# Reading a minibinder interface, one side chain at a time

The starting design is a 72-residue minibinder modelled with two helices lying against its target, an MD-2-related lipid-recognition domain-containing protein from Schizophora flies. The structures and all effects on binding described here are computed, not measured.

Target sequence: MRGFFVYYLKILWAFLVINESIASVTKLSPENVYKKILSLRSLPFEDCGSLYNVNYLNIESCSKVPCSMTRNSTVKVTVLFDDNGNGVSFLKHEVRWVFTYLKTKAAISPDPCDGDHNCILNVNESKSYWANIYVNPTLPVMRGSMLWEAKDENNKNLICFEVPVVITE

Starting binder: SSEEEERREQIEALRFARKNFAAALERRRARRRRARASGSSTPESEERAEATESFLLEMIRLIQREIERLEA

The predicted pose of the binder on its target:
Amino acid sequence: MRGFFVYYLKILWAFLVINESIASVTKLSPENVYKKILSLRSLPFEDCGSLYNVNYLNIESCSKVPCSMTRNSTVKVTVLFDDNGNGVSFLKHEVRWVFTYLKTKAAISPDPCDGDHNCILNVNESKSYWANIYVNPTLPVMRGSMLWEAKDENNKNLICFEVPVVITE
Amino acid sequence: SSEEEERREQIEALRFARKNFAAALERRRARRRRARASGSSTPESEERAEATESFLLEMIRLIQREIERLEA
């Protein structure tokens, strides 16, 4: 009798926890977005001709520029932008590492926008997405930049920014 | 670097973000003015524009409040 009661309570508790998690999926208010900005440390960046407004940039484990990028690591990049009412129907990333003598493609994994656009979230009329960038161990250990381009179907830069980086062992 | 230098860098990052949100707000206001001038505004589009501008304004106000707190 006691074993069934305890088992039933554990099942009931699991259902309640699951329902609370589902119920806690809510719209982000300005206050919640602001708290996230404070907790994730927004970074300055150089805008290179974005058609949309890039409002916020975070790079995981980077609290100031130049960002230290450890070889053979994966770094999460989060972008918040305003589309100026134009929407996002297509978003193809072309991310590059830029050094004095070398410009080479960066690997994104997973691709946050593979053509179905499930990766882009609306945050009270703003849009947000993230991507993981692989720091290839063949990159030179030196100062450079990360050039981030996200293009529409007409090859126009919806998003374009550049961030100083230092590749480290 | 000191806690003071990190606080100053945080303030500069917040000012940068505030500038970006302000630019987004101005572009939204310009789009709204063009829609009104061309007669393409609807009650629905005006409601969306108002919600968007209110969100951007509130973000700017919240960022400004944090800058003031850090500078105090």

Binder helix 1 runs from target K64, past the loop carrying P44 and F45, across the strand holding N53 and N55, and on to the region around D82 and N84. Helix 2 rests against the target helix containing Y34 and L38, and also reaches target V123 to E125. Each variant makes one replacement in the current lead, the best design so far.

## 1. R28Y

R28Y scores far below the starting design. The binder's arginine forms salt bridges with target D82 and D83 and leans on N84, whereas the tyrosine variant cannot be placed reliably on the target. A neutral ring is probably a poor substitute for a flexible positive charge beside this acidic patch.

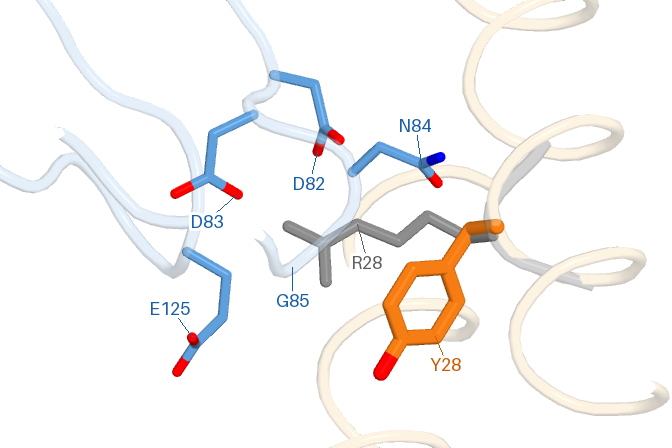
R28Y laid onto the earlier pose near target D82, D83, N84 and E125, with the old side chain in gray, the new one in orange and target residues in blue. Each close-up shows one of several predicted models, with close polar atoms joined by dashes; the description keeps to bonds found in a majority of the models.

## 2. E66Y

E66Y also underperforms the starting design in silico, by a wide margin. The glutamate lies against target Y34 and L38, which might seem inviting neighbors for an aromatic ring. Yet no dependable binding arrangement emerges with tyrosine. Its bulk may be the problem, though the contacts cannot confirm that.

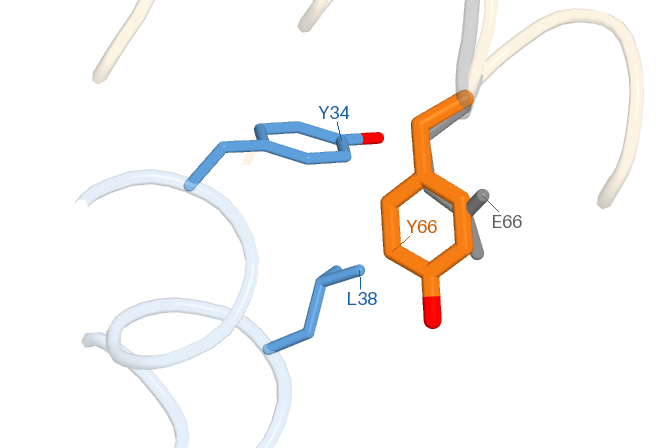
E66Y overlaid on the earlier pose beside target Y34 and L38.

## 3. L56K

L56K scores above the starting design and becomes the current lead. The leucine only grazes target D82 and S126, while lysine makes a salt bridge with D82. Matching that acid with a positive charge plausibly explains the gain.

Other contacts adjust too. Binder R28 picks up a salt bridge with target E125, binder N20 moves its hydrogen bond from the backbone of target V54 to that of N55, and binder A24 eases away from target N53 and D82.

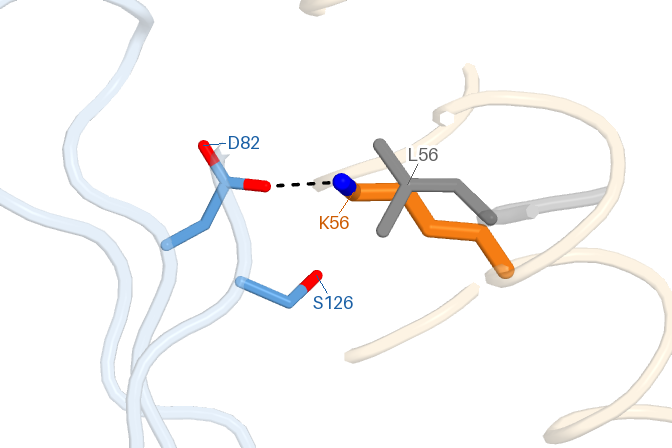
L56K with target D82 and S126.

## 4. Q10G

Q10G is computed to be strongly unfavorable against the current lead. The glutamine rests against target R41 and hydrogen-bonds to it, but glycine leaves almost no contact. Glycine also tends to destabilize helices, which may add to the cost.

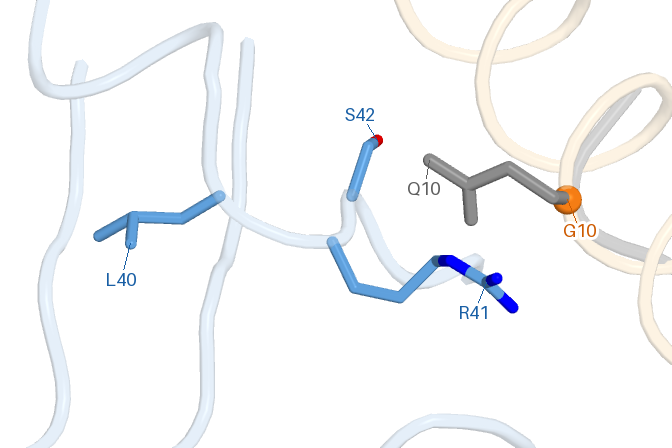
Q10G beside target L40, R41 and S42.

## 5. F55H

With F55H, the design scores far below the lead. The phenylalanine nestles among target E31, Y34, V123 and S126, and the histidine variant finds no convincing position on the target. A ring alone seems insufficient here, perhaps because histidine is smaller and more polar.

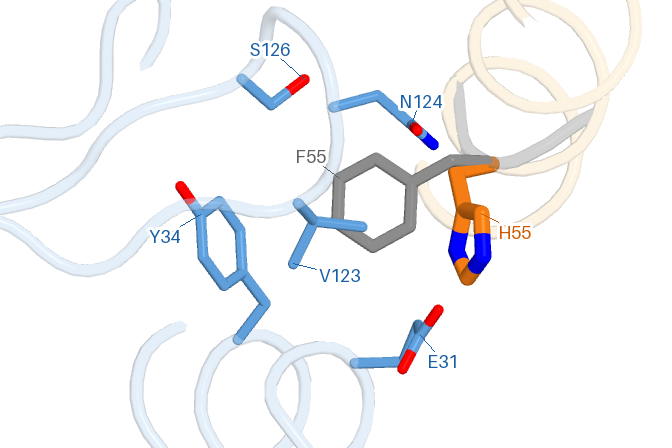
F55H superimposed on the earlier pose among target E31, Y34, V123, N124 and S126.

## 6. R27K

R27K outperforms the lead in silico and is carried forward alongside L56K. Arginine sits against target N53 and hydrogen-bonds to it, while lysine only brushes that residue in this model. The positive charge is retained, but the contacts do not explain the improvement.

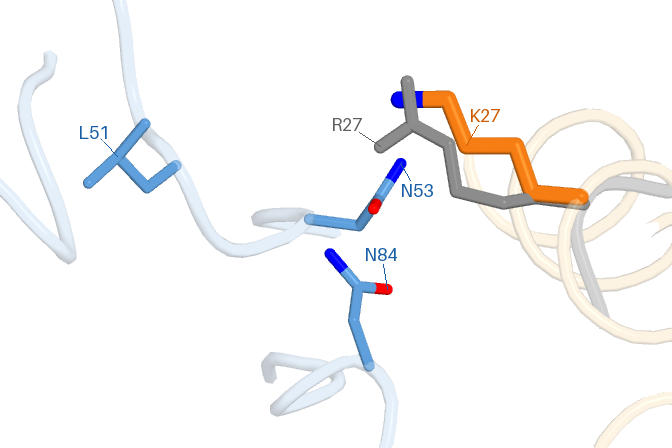
R27K near target L51, N53 and N84.

## 7. I63L

I63L is computed to be favorable, making L56K/R27K/I63L the current lead. Leucine has less contact with target L38 than isoleucine did, but binder F21 now reaches L38 and binder M59 meets target K35. Moving the side chain's branch away from the backbone may let these neighbors settle more closely, and leucine generally suits a helix better.

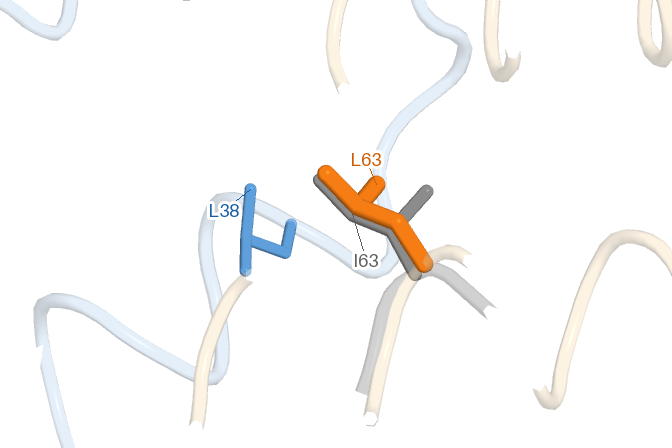
I63L next to target L38.

## 8. E58D

E58D scores about level with the lead and is not kept. Glutamate lies along target K35 and forms a salt bridge with it, which the shorter aspartate hardly reaches. Elsewhere, binder Q10 gains a hydrogen bond to target R41. Either that compensates, or the salt bridge contributes little.

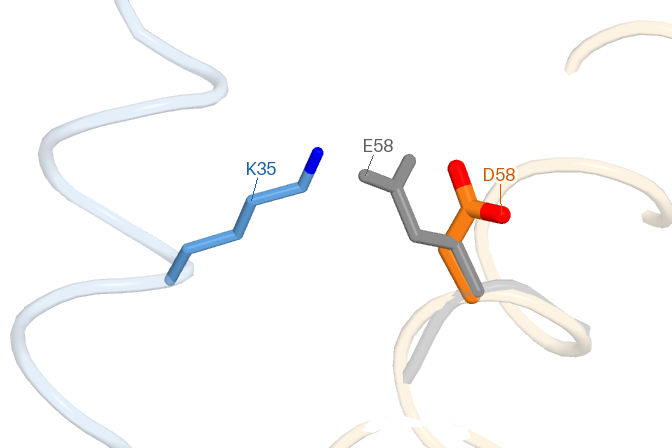
E58D alongside target K35.

## 9. F21L

F21L underperforms the lead heavily in silico. Phenylalanine spans target Y34, L38 and N55, linking a helix to a strand, while leucine retains only N55. Binder K56 also loses some close contact with target D82. The position appears to need the ring's reach as well as its hydrophobicity.

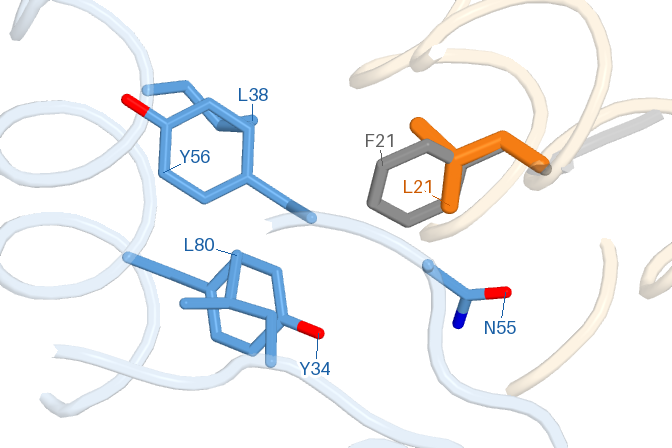
F21L among target Y34, L38, N55, Y56 and L80.

## 10. A24E

A24E is computed to be very unfavorable. In the lead, alanine tucks against target N53, but with glutamate the complex cannot be modelled with confidence. The longer side chain may not fit, and its charge could be unwelcome near target D82.

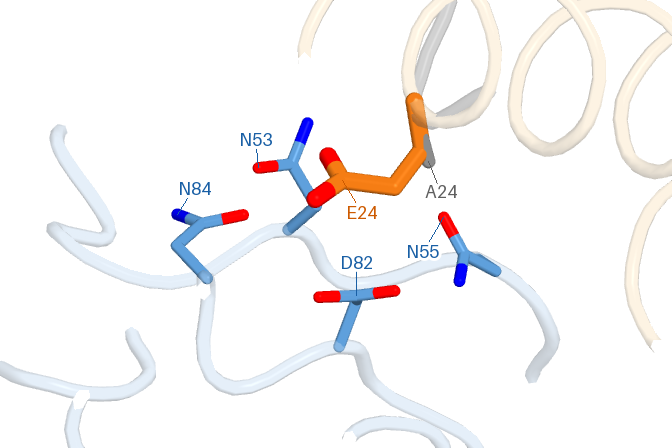
A24E laid onto the earlier pose near target N53, N55, D82 and N84.

## 11. N20L

The N20L variant scores far below the lead. Asparagine touches target N55 and hydrogen-bonds to its backbone, whereas leucine leaves the binder's placement uncertain. The two side chains are similar in size, so the likely loss is the polar amide that pairs with the target strand.

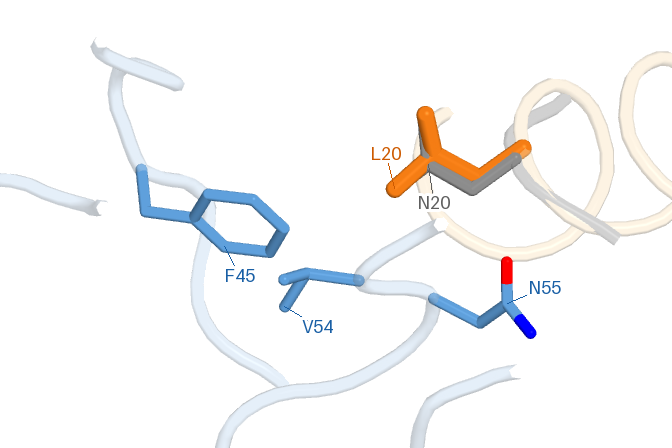
N20L overlaid on the earlier pose beside target F45, V54 and N55.

## 12. A24V

A24V underperforms the lead by a large margin in silico. Valine keeps alanine's contact with target N53 and adds D82. Binder R28 gains salt bridges to target D82 and D83, and binder Q10 a hydrogen bond to target R41.

In exchange, binder F21 loses target L38, binder R31 loosens against target N84, and binder E58 gives up its salt bridge to target K35. Even a little extra bulk seems to disturb how the helices sit, and the new contacts do not make up for it.

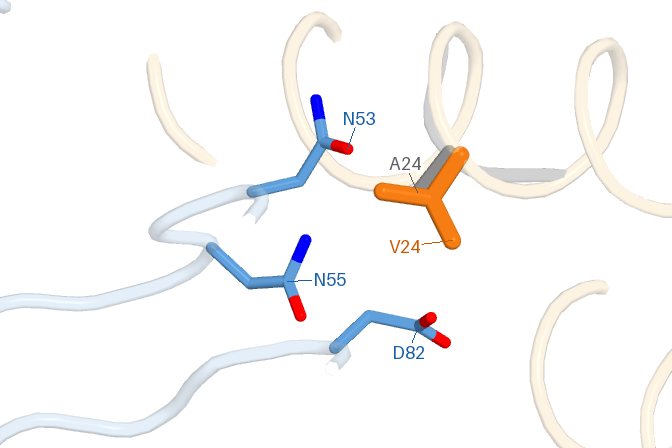
A24V with target N53, N55 and D82.

## 13. E6Q

E6Q is computed to be roughly neutral, so the lead stands. The glutamate's salt bridge to target R41 gives way to a backbone-mediated hydrogen bond with the same residue. A negative charge appears dispensable here, at least when a polar contact remains.

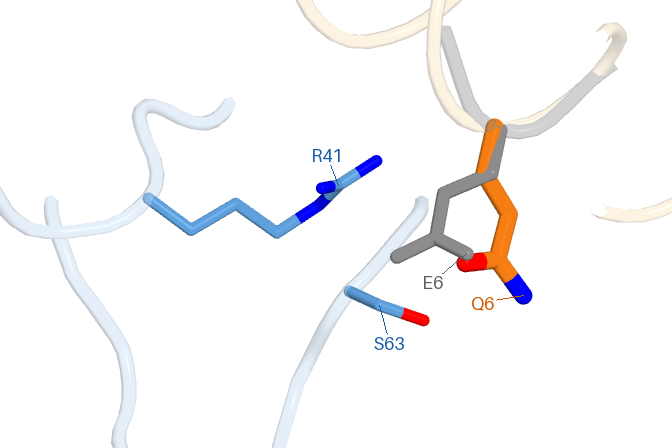
E6Q near target R41 and S63.

## 14. R31K

R31K scores far below the lead. Arginine rests on target N84, hydrogen-bonds to its backbone and forms a salt bridge with target E125. Lysine keeps only the hydrogen bond, and binder M59 loses touch with target K35. Arginine's broad guanidinium group can probably serve both partners in a way that lysine's single amine cannot.

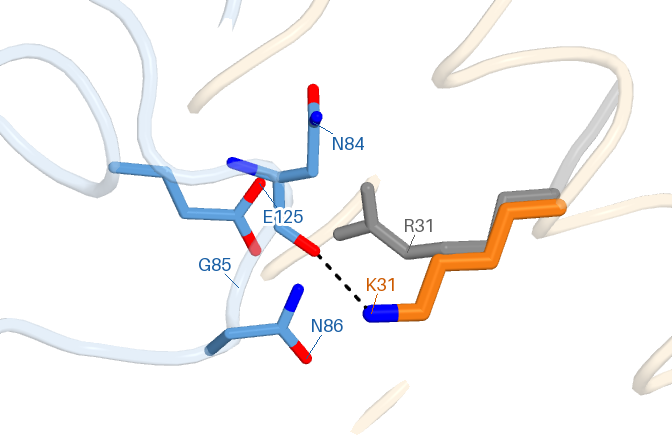
R31K beside target N84, G85, N86 and E125.

## 15. E6R

In silico, E6R greatly underperforms the lead. The salt bridge to target R41 disappears, and the new arginine finds no lasting partner. Since neutral glutamine is tolerated here, repulsion between the two arginines is a likelier cause than the missing salt bridge alone.

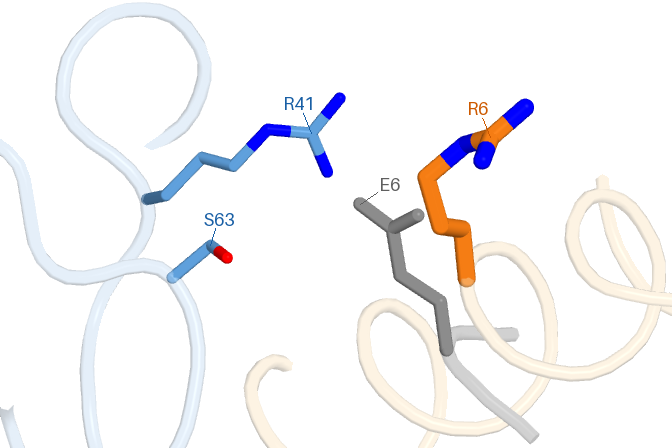
E6R with target R41 and S63.

## 16. A24R

A24R is computed to be highly unfavorable. Alanine's close fit against target N53 gives way to a model with no trustworthy binding position, although arginine could in principle pair with target D82. Acidic, hydrophobic and basic replacements have all fared badly here, which points to size as the shared problem.

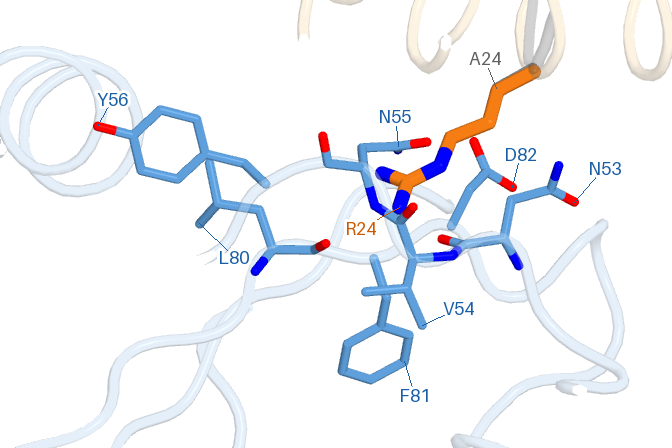
A24R superimposed on the earlier pose near target N53, N55, L80 and D82.

## 17. R31S

R31S scores far below the lead. Serine holds none of arginine's contacts with target N84 and E125, and binder R28 also loses some contact with E125. Together with the lysine result, this suggests that the position needs both arginine's length and its branched, charged tip.

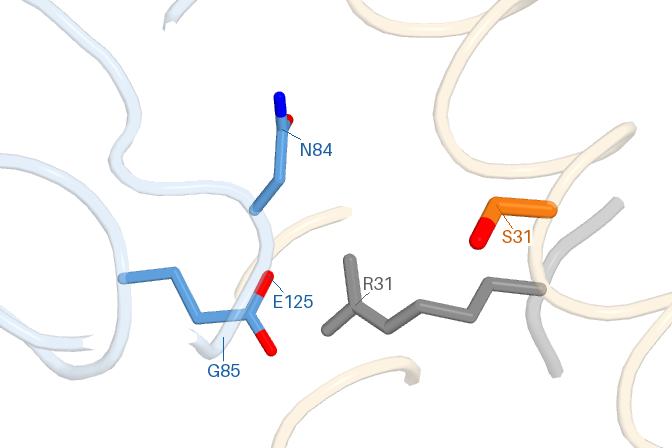
R31S near target N84, G85 and E125.

## 18. F16R

F16R is computed to be sharply unfavorable. Phenylalanine covers target P44 and F45. Arginine instead touches L43 and P44 and hydrogen-bonds to the backbone of S42, leaving F45 behind.

The binder also changes position. Its E9 trades target K64 for a salt bridge with R41, its F21 and F55 pick up target I37 and P30 respectively, and its Q10 and A13 lose interactions with target R41 and S42. The aromatic ring probably helps hold helix 1 in register.

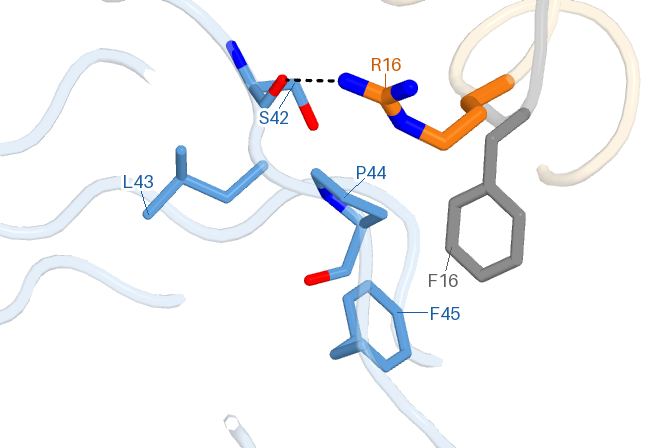
F16R against target S42, L43, P44 and F45.

## The resulting design

The best design overall is L56K/R27K/I63L, which scores far above the start and has a confidently predicted interface. In its model, binder K56 pairs with target D82 and hydrogen-bonds to S126. Binder K27, only loosely engaged when introduced, now hydrogen-bonds to target N53 and touches N84.

Final binder: SSEEEERREQIEALRFARKNFAAALEKRRARRRRARASGSSTPESEERAEATESFKLEMIRLLQREIERLEA

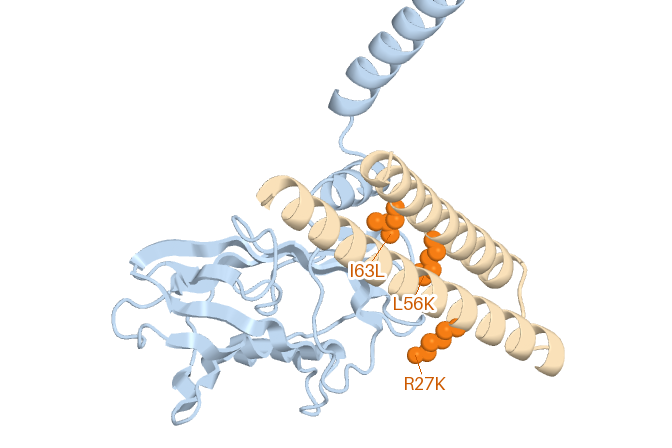
The whole final complex, with the target in pale blue, the binder in pale orange and the side chains that differ from the start as orange spheres.

## What this target wants from a binder

The predictions favor phenylalanine at three binder positions: F16 over target P44 and F45, F21 across target Y34, L38 and N55, and F55 between target Y34 and V123. Nearby, leucine is preferred to isoleucine at binder position 63.

Around target D82, N84 and E125, they favor positive side chains, and the particular residue matters: arginine at binder positions 28 and 31, and lysine at 27 and 56. Along the target's N53 to N55 strand, they favor the hydrogen-bonding amide of binder N20 and the small side chain of binder A24. Target R41 is suited by binder Q10, with either glutamate or glutamine at position 6. Binder position 58 accepts glutamate or aspartate.

The changes to avoid, on these predictions, are extra bulk at binder position 24, a positive charge at 6, glycine at 10, leucine at 20, tyrosine at 28 or 66, lysine or serine at 31, and smaller or more polar substitutes for the three phenylalanines.